Q: The target is a nuclear transport factor 2 family protein from a Gemmatimonadota bacterium, and the binder is an 87-residue minibinder. How does the starting design sit?
Target: MNESGELRPAAVTLTAVVIWALAACGEGGPPDAATGASRGDPSGAATTADLSAAAAEARTAIEAYVAAINAMDIDSAGSFYSDTPDFQWIEDGAVRYRSARESHESLAALVEMASSTELTVSDLSVTALSLDIAVATCHFVQAIAVEGGPGFAFAGALTFVLRRENGRWLFVSGHTSSARPRPEGAAIEEPGGRS
Starting binder: SRERAREFAIHLFVRFLRQNDIDLDEDFEELLEELENMSDDELLERIERVLDARLAELSDEDDDESSYSSKKNVEAFRKFIRKALAN

Here is the predicted structure of the unmutated complex.
Amino acid sequence: MNESGELRPAAVTLTAVVIWALAACGEGGPPDAATGASRGDPSGAATTADLSAAAAEARTAIEAYVAAINAMDIDSAGSFYSDTPDFQWIEDGAVRYRSARESHESLAALVEMASSTELTVSDLSVTALSLDIAVATCHFVQAIAVEGGPGFAFAGALTFVLRRENGRWLFVSGHTSSARPRPEGAAIEEPGGRS
Amino acid sequence: SRERAREFAIHLFVRFLRQNDIDLDEDFEELLEELENMSDDELLERIERVLDARLAELSDEDDDESSYSSKKNVEAFRKFIRKALAN
Repeated sequence: MNESGELRPAAVTLTAVVIWALAACGEGGPPDAATGASRGDPSGAATTADLSAAAAEARTAIEAYVAAINAMDIDSAGSFYSDTPDFQWIEDGAVRYRSARESHESLAALVEMASSTELTVSDLSVTALSLDIAVATCHFVQAIAVEGGPGFAFAGALTFVLRRENGRWLFVSGHTSSARPRPEGAAIEEPGGRS
Repeated sequence: SRERAREFAIHLFVRFLRQNDIDLDEDFEELLEELENMSDDELLERIERVLDARLAELSDEDDDESSYSSKKNVEAFRKFIRKALAN
């Protein structure tokens, strides 16, 4: 956080249009009543099959993003970040990126400086909360090589929040947390240090 | 660009600190503000001192069964940071 603010581009406060709400079609009609029991969810709730399909689409988007990173195709990878003005990517307790553009530029810096990268995702779990919103979690290891030598690696966990926008699933927020040394099996001594 | 490389270097340094469980005796927000306000030379020197201290802790032994804390991982990271901050 710079206090002078010259590093922060002026936040664009678009007073979005508020008034159009709508023409309104509020006709939601109950989708189909009958689940037999007294309770079906009458009010337009997405079916289990619809949510499973949404989750599968969101999963495919995440896999395509990872593949683009690994191909060093930063324009393709960067296209998965939503331009929503409320975008945030949080890492280890701090907001690291406040826009898709900042996230994309971080990827560009990686490609300019690394000779290769390998992002491996495991235990990817995707849940659609609605037809247009999904949350995903996974573990990751990212190796970054410089000048052909063996690289260095970071590991941790990711949470993605995705929204379907114009037929594409895009990240509207994310969270990266870093793995920490294991408390028991690690022979490593944390410095504990002061100074 | 330069500003982008610098921001990325700070980002990866913070990941390095977390992943190596290094505590620099500063509040996290205060550390970030300090790093962001350093010149590139000061930032590189600060990071190099932390990496030197970590390498000294690892020097007797590289039971590098942990790829995140091995001496080789730290040396590769230093090389990346030098490339990012020195040009």

A: Mainly through its first and last helices. On helix 1, the binder's Phe8 packs on the target's Ala109, Leu110 and Met113, Arg15 forms a salt bridge with Glu91, and Gln19 hydrogen-bonds to the backbone of Ala153 and Ala155. On helix 4, Phe77 and Phe80 rest on the target's Phe152. Structures and binding effects alike are computed, not measured: each verdict reflects how a structure prediction model scored the interface.

Q: The first step pairs L32I and E36I on helix 2. Leu32 only grazes the target's Arg96, and Glu36 touches nothing. Would the binder be predicted to bind better or worse after these substitutions?

A: Neither; it should be similar, so the parent sequence stays. Neither isoleucine makes a steady contact. Presumably there is little here to gain or lose.

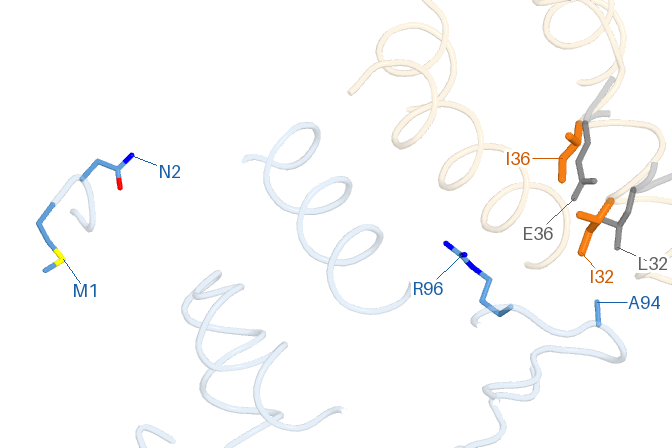
Close-up of L32I and E36I, with the old side chains gray, the new ones orange and the target's residues, including Ala94 and Arg96, blue. Each close-up shows one of several predicted models, with close polar atoms joined by dashes; the discussion ignores those that don't recur across predictions.

Q: Next come L12M and R18N, both on helix 1. Leu12 packs on the target's Phe152 and Phe154. Arg18 hydrogen-bonds to the backbone of Asp92 but lies near Arg180, a like charge. Should the pair go into the affinity-maturation round?

A: Yes; it is predicted to boost binding, and both substitutions join the parent sequence. Met12 keeps Phe154 only, while Asn18 hydrogen-bonds to Asp92 and packs on Arg180. Removing a positive charge beside Arg180 may help, though the two changes are not tested apart.

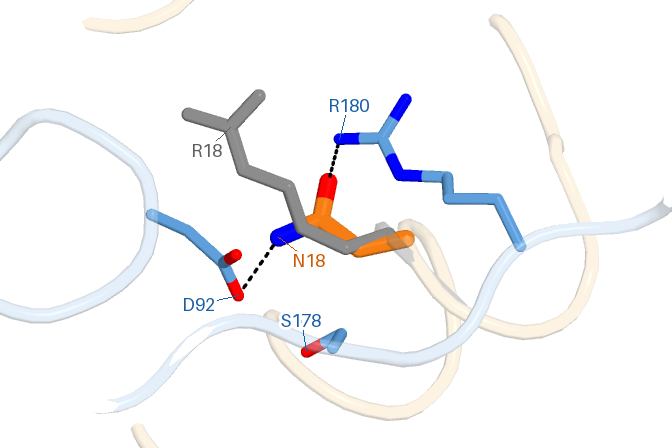
Close-up of R18N beside the target's Asp92, Ser178 and Arg180.

Q: Now R15Y on helix 1 with A76T on helix 4. Arg15 packs on the target's Glu91 and Phe154 and forms a salt bridge with Glu91; Ala76 packs on Phe152. Does this variant bind more tightly than the parent sequence does?

A: No, less tightly, by the prediction, so the parent sequence stands. Tyr15 still packs on both residues and hydrogen-bonds to Glu91, and Thr76 stays on Phe152. The likely cost is the salt bridge, which a neutral tyrosine cannot form, but A76T may share the blame.

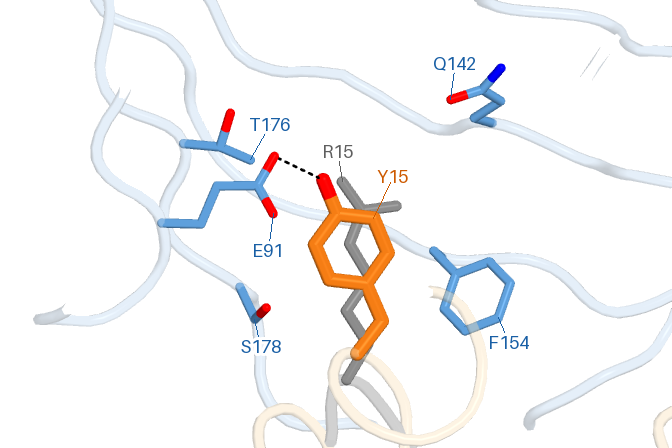
Close-up of R15Y near the target's Glu91, Gln142 and Phe154.

Q: This step joins R4Y and H11M on helix 1. Arg4 packs on the target's Ala108 and Ala109 and forms a salt bridge with Glu112. His11 hydrogen-bonds to Glu91, Arg96 and Tyr97. Is binding impaired?

A: Yes, impaired, according to the model; neither substitution is kept. Tyr4 moves to Glu105, packing and hydrogen-bonding there, while Met11 only packs on Arg96. Methionine's side chain cannot replace histidine's hydrogen bonds, which may explain part of the loss.

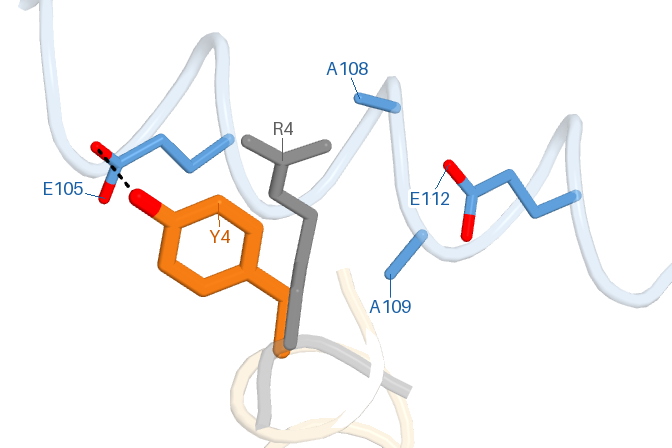
Close-up of R4Y with the target's Glu105, Ala108, Ala109 and Glu112.

Q: Take Q19L on helix 1 and A84S on helix 4. Gln19 packs on the target's Phe154 and hydrogen-bonds to the backbone of Ala155; Ala84 packs on Met113. Will the target be bound less tightly?

A: Yes, far less tightly, the model predicts, and the parent sequence is unchanged. Leu19 packs on Phe154 and Ala179, while Ser84 merely grazes Met113. Leucine cannot make glutamine's hydrogen bond to the strand backbone, a plausible main cost, although the pair is not separated.

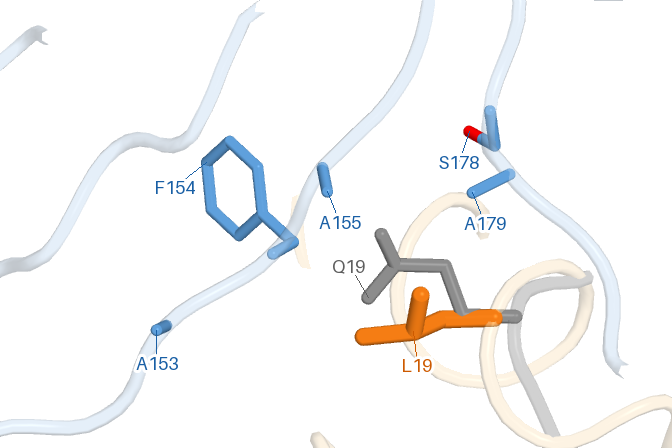
Close-up of Q19L against the target's Ala153, Phe154, Ala155 and Ala179.

Q: H11M returns, now with Y68Q in the loop before helix 4. His11 has the hydrogen bonds already described, and Tyr68 packs on the target's Ala155 and Ala179. Is this variant better, worse, or the same as the parent sequence for binding?

A: Worse, as predicted, so both are dropped. Met11 again keeps only its packing on Arg96, and Gln68 makes no steady contact. Lost polar contacts at 11 and lost aromatic packing at 68 could each contribute.

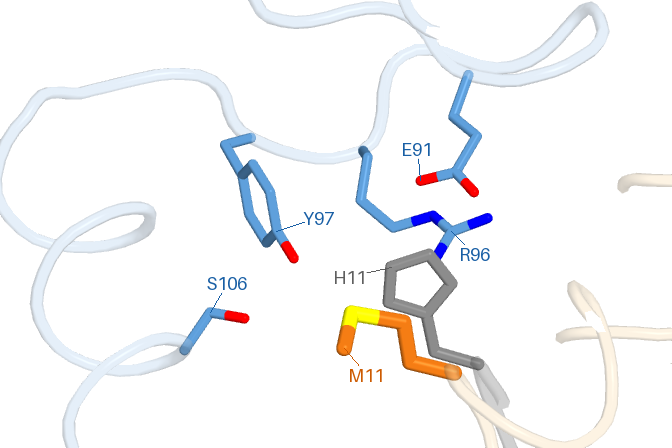
Close-up of H11M near the target's Glu91, Arg96 and Tyr97.

Q: Next are F16Y on helix 1 and N73V on helix 4. Phe16 brushes the target's Phe154. Asn73 packs on Phe152 and Ala153 and hydrogen-bonds to the backbone of Ala153. Would binding get better or worse?

A: Worse, apparently, on the computed score; the parent sequence holds. Tyr16 still just brushes Phe154, and Val73 packs on Phe152 alone. Valine may be too small to make up for the lost hydrogen bond, though F16Y is not ruled out as a cause.

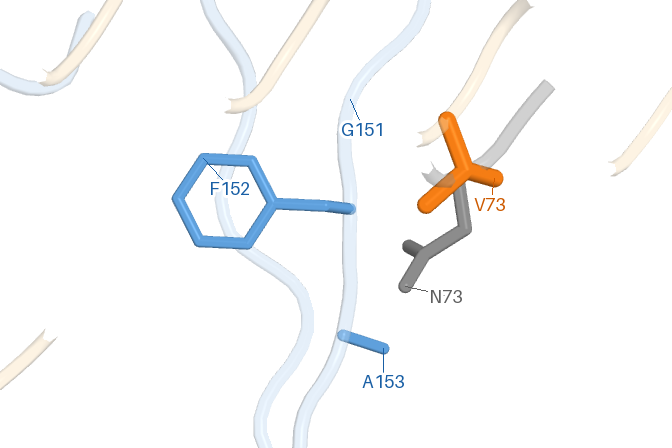
Close-up of N73V with the target's Gly151, Phe152 and Ala153.

Q: Consider A5Q on helix 1 and D21G in the loop after it. Ala5 lightly touches the target's Met113, and Asp21 packs on Pro181. Should these go into the affinity-maturation round?

A: Optional; predicted binding seems unaffected, and the parent sequence stays as it is. Gln5 packs more fully on Met113, while Gly21 only skims Arg180. A small gain and a small loss may cancel.

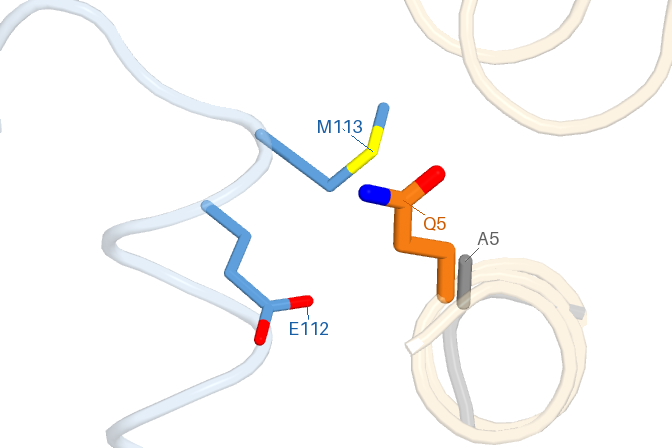
Close-up of A5Q beside the target's Glu112 and Met113.

Q: Now F8W on helix 1 with N73F on helix 4. Phe8 packs on the target's Ala109, Leu110 and Met113; Asn73 has the Phe152 and Ala153 contacts described earlier. Does this variant bind more tightly than the parent sequence does?

A: Yes, more tightly, by the prediction, and both substitutions carry forward. Trp8 keeps Leu110 and Met113 and adds a side-chain hydrogen bond to the backbone of Ser106. Phe73 packs on Phe152 but gives up asparagine's hydrogen bond. Arg4 also shifts its salt bridge from Glu112 to Glu105. Larger aromatic surfaces over nonpolar target residues probably help, with the credit shared.

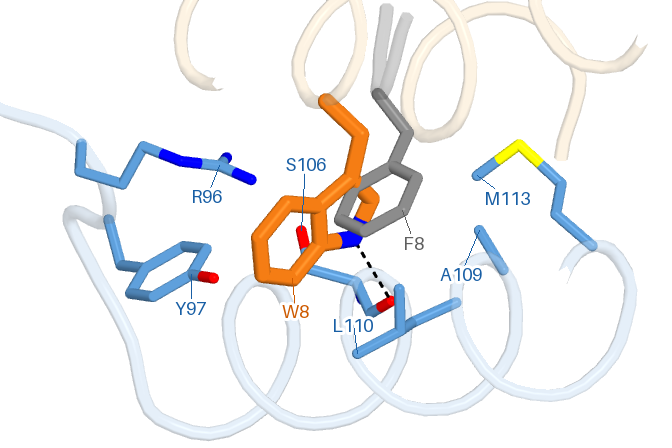
Close-up of F8W among the target's Ser106, Ala109, Leu110 and Met113.

Q: This step combines S1D at the start of the chain with R15K. Ser1 grazes the target's Ala109. Arg15 forms a salt bridge with Glu91, hydrogen-bonds to Gln142 and packs on Phe154. Is binding impaired?

A: Yes, impaired, in the model's estimate, so the parent sequence remains. Lys15 forms salt bridges with Glu91 and Asp92, hydrogen-bonds to Ser178 and keeps Phe154, so its contacts do not explain the drop. Asp1 makes a backbone hydrogen bond to Glu112, where a second negative charge may be unwelcome.

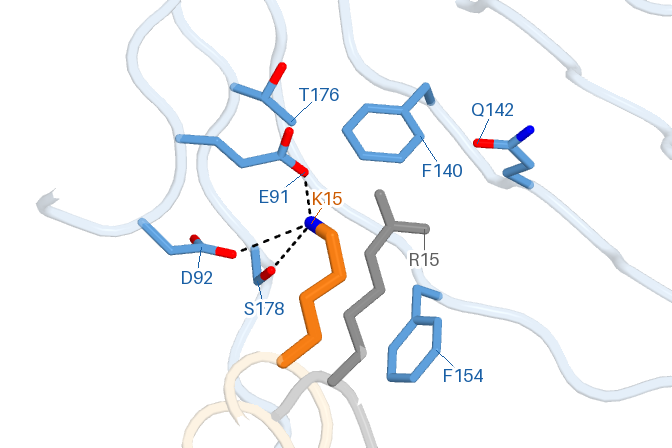
Close-up of R15K near the target's Glu91, Asp92, Gln142, Phe154 and Ser178.

Q: Then A5N and Q19F, both on helix 1. Ala5 packs on the target's Met113; Gln19 hydrogen-bonds to the backbone of Ala153 and Ala155 and packs on Phe154. Will the target be bound less tightly?

A: Yes, much less tightly, the model predicts; neither is retained. Asn5 still packs on Met113. Phe19 gains packing on Ala155, Ala179 and Pro181, yet loses the backbone hydrogen bonds. As with Leu19, added nonpolar contact apparently does not repay that loss.

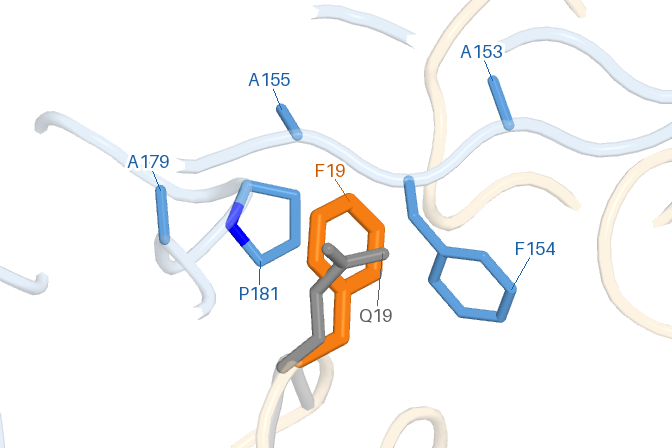
Close-up of Q19F, the old binder laid onto the new pose, with the target's Ala153, Phe154, Ala155, Ala179 and Pro181.

Q: Next, R4S with A5Q. Arg4 packs on the target's Glu102, Glu105 and Ser106 and forms a salt bridge with Glu105; Ala5 packs on Met113. Is the variant better, worse, or the same as the parent sequence for binding?

A: The same, as predicted, so the parent sequence is kept. Ser4 only grazes the target, while Gln5 hydrogen-bonds to Glu112 and still packs on Met113. That new polar contact may offset the missing salt bridge.

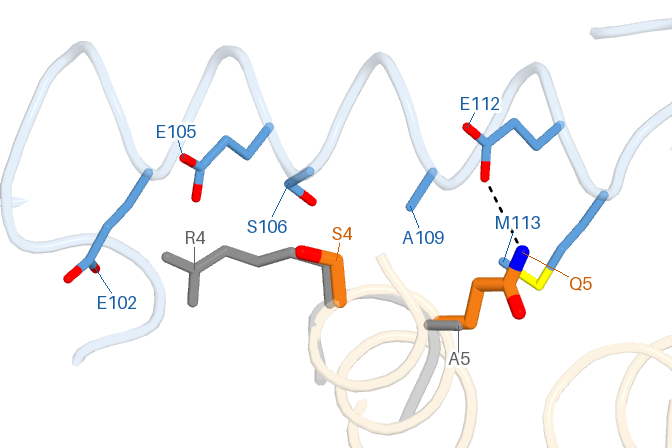
Close-up of R4S and A5Q with the target's Glu105, Ser106, Glu112 and Met113.

Q: R4S appears again, this time with A76G on helix 4. Arg4's contacts are as before, and Ala76 packs on the target's Gly151 and Phe152. Would binding be better or worse?

A: Neither; the prediction is similar binding, and nothing changes in the parent sequence. Ser4 again only grazes the target, and Gly76 barely reaches Pro150 and Phe152. With no Gln5 to compensate, Arg4's salt bridge looks fairly dispensable.

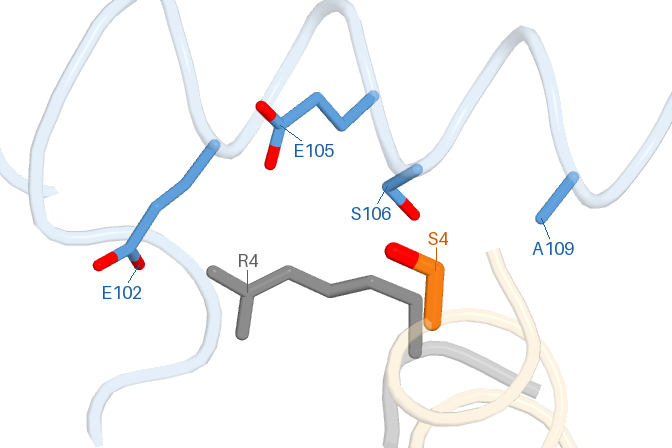
Close-up of R4S near the target's Glu102, Glu105, Ser106 and Ala109.

Q: Now E7Q on helix 1 and L32H on helix 2. Glu7 forms a salt bridge with the target's Arg96, and Leu32 skims Ala94. Should they go into the affinity-maturation round?

A: No; they are predicted to undermine binding badly, and the parent sequence stays. Gln7 hardly meets Arg96, His32 touches nothing steadily, and Trp8 loses its hydrogen bond to Ser106. Neutral glutamine cannot form the salt bridge, a likely contributor.

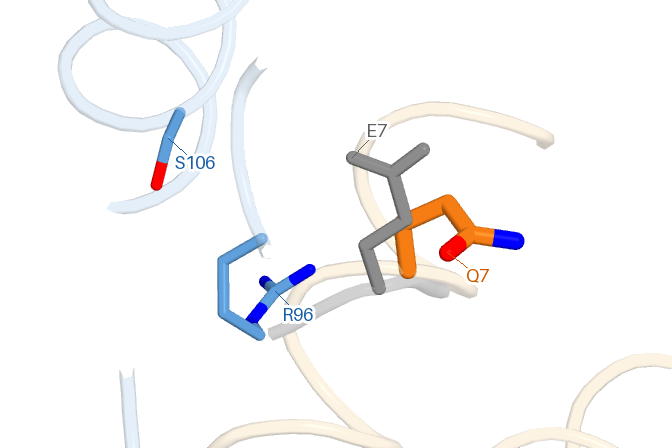
Close-up of E7Q beside the target's Arg96 and Ser106.

Q: Next are A5S on helix 1 and K83L on helix 4. Both old residues pack on the target's Met113, and Lys83 also forms a salt bridge with Glu147. Does the variant bind more tightly than the parent sequence does?

A: No, just as tightly, by the prediction, so neither is adopted. Ser5 and Leu83 both still pack on Met113. The salt bridge to Glu147 goes, seemingly at little cost.

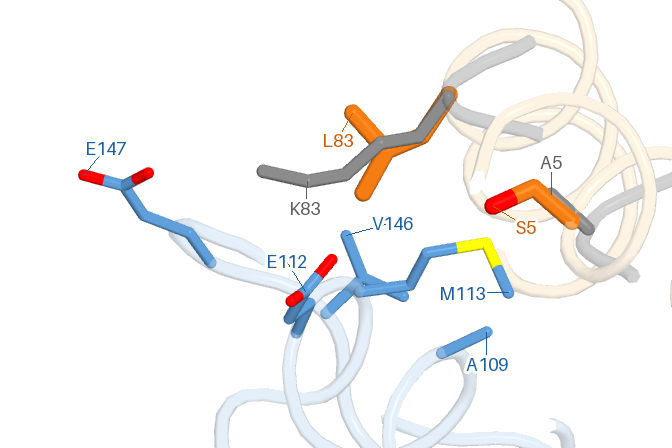
Close-up of K83L and A5S around the target's Met113, Val146 and Glu147.

Q: R15K comes back with F73L. Arg15 has its Glu91, Gln142 and Phe154 contacts, and Phe73 packs on the target's Phe152. Is binding impaired?

A: Yes, impaired, the model suggests, and the parent sequence stands. Lys15 forms salt bridges with Glu91 and Asp92 but loses Gln142; Leu73 still packs on Phe152. Leucine lacks phenylalanine's aromatic ring, which may matter there, but the pair leaves the cause open.

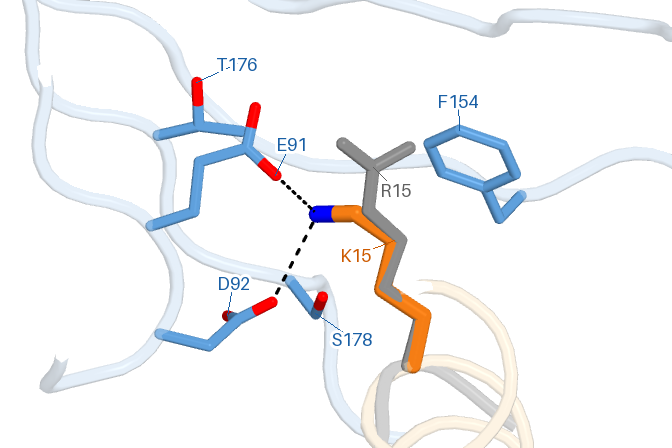
Close-up of R15K, the old binder laid onto the new pose, with the target's Glu91, Asp92, Phe154 and Ser178.

Q: And K79R with A84L, both on helix 4? Lys79 packs on the target's Val146, and Ala84 grazes Met113. Will the target be bound less tightly?

A: Yes, less tightly, as computed, so both are set aside. Arg79 packs on Gly149 and hydrogen-bonds to the backbone of Pro150, and Leu84 packs on Met113. Ala5 and Trp8 lose their contacts with Met113, so the bulkier Leu84 may be displacing them.

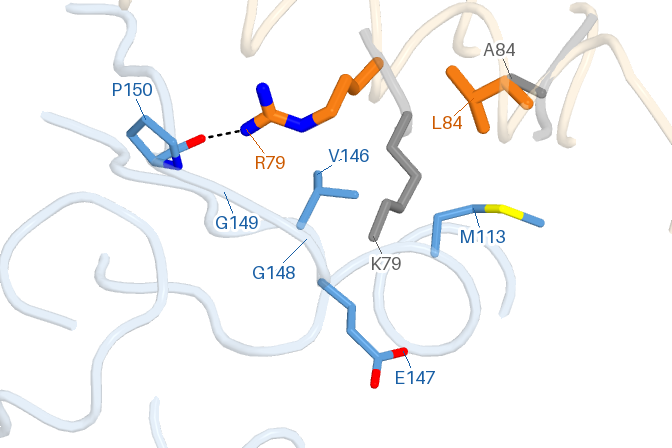
Close-up of K79R and A84L with the target's Met113, Val146, Gly149 and Pro150.

Q: Which design is the overall best?

A: The parent sequence left after that step, which carries L12M, R18N, F8W and N73F and is predicted to bind better than the start.
Final binder: SRERAREWAIHMFVRFLNQNDIDLDEDFEELLEELENMSDDELLERIERVLDARLAELSDEDDDESSYSSKKFVEAFRKFIRKALAN

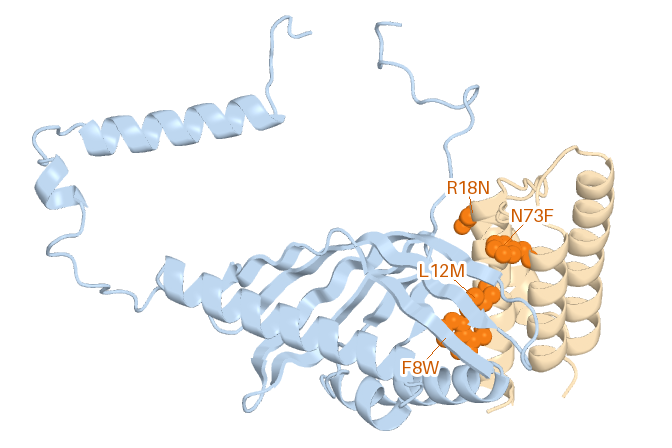
The whole final complex, target pale blue and binder pale orange, with the side chains that differ from the start as orange spheres.

Q: What does this target want from a binder?

A: The predictions favor a polar side chain at 19 that can hydrogen-bond to the strand backbone at Ala153 and Ala155: leucine and phenylalanine both come with large losses, each in a pair. They favor keeping Arg15 facing Glu91, Glu7 facing Arg96 and His11 near both, since every replacement tried there sits in a losing pair. Over the nonpolar patches, large aromatics look best: Trp8 on Leu110 and Met113, Phe73 on Phe152, with valine and leucine at 73 both in weaker variants. Asn18 suits the space between Asp92 and Arg180, where a positive charge is best avoided, and Met12 accompanies it on Phe154.

Positions 4, 5 and 83 look more forgiving: serine at 4, glutamine or serine at 5 and leucine at 83 all appear in variants that hold level. The predictions advise against trading hydrogen bonds for grease at 19, neutralizing the charges at 7 and 15, or adding bulk at 84 near Met113. Because the substitutions came in pairs, these remain leanings, and whether any of these designs really binds is unknown.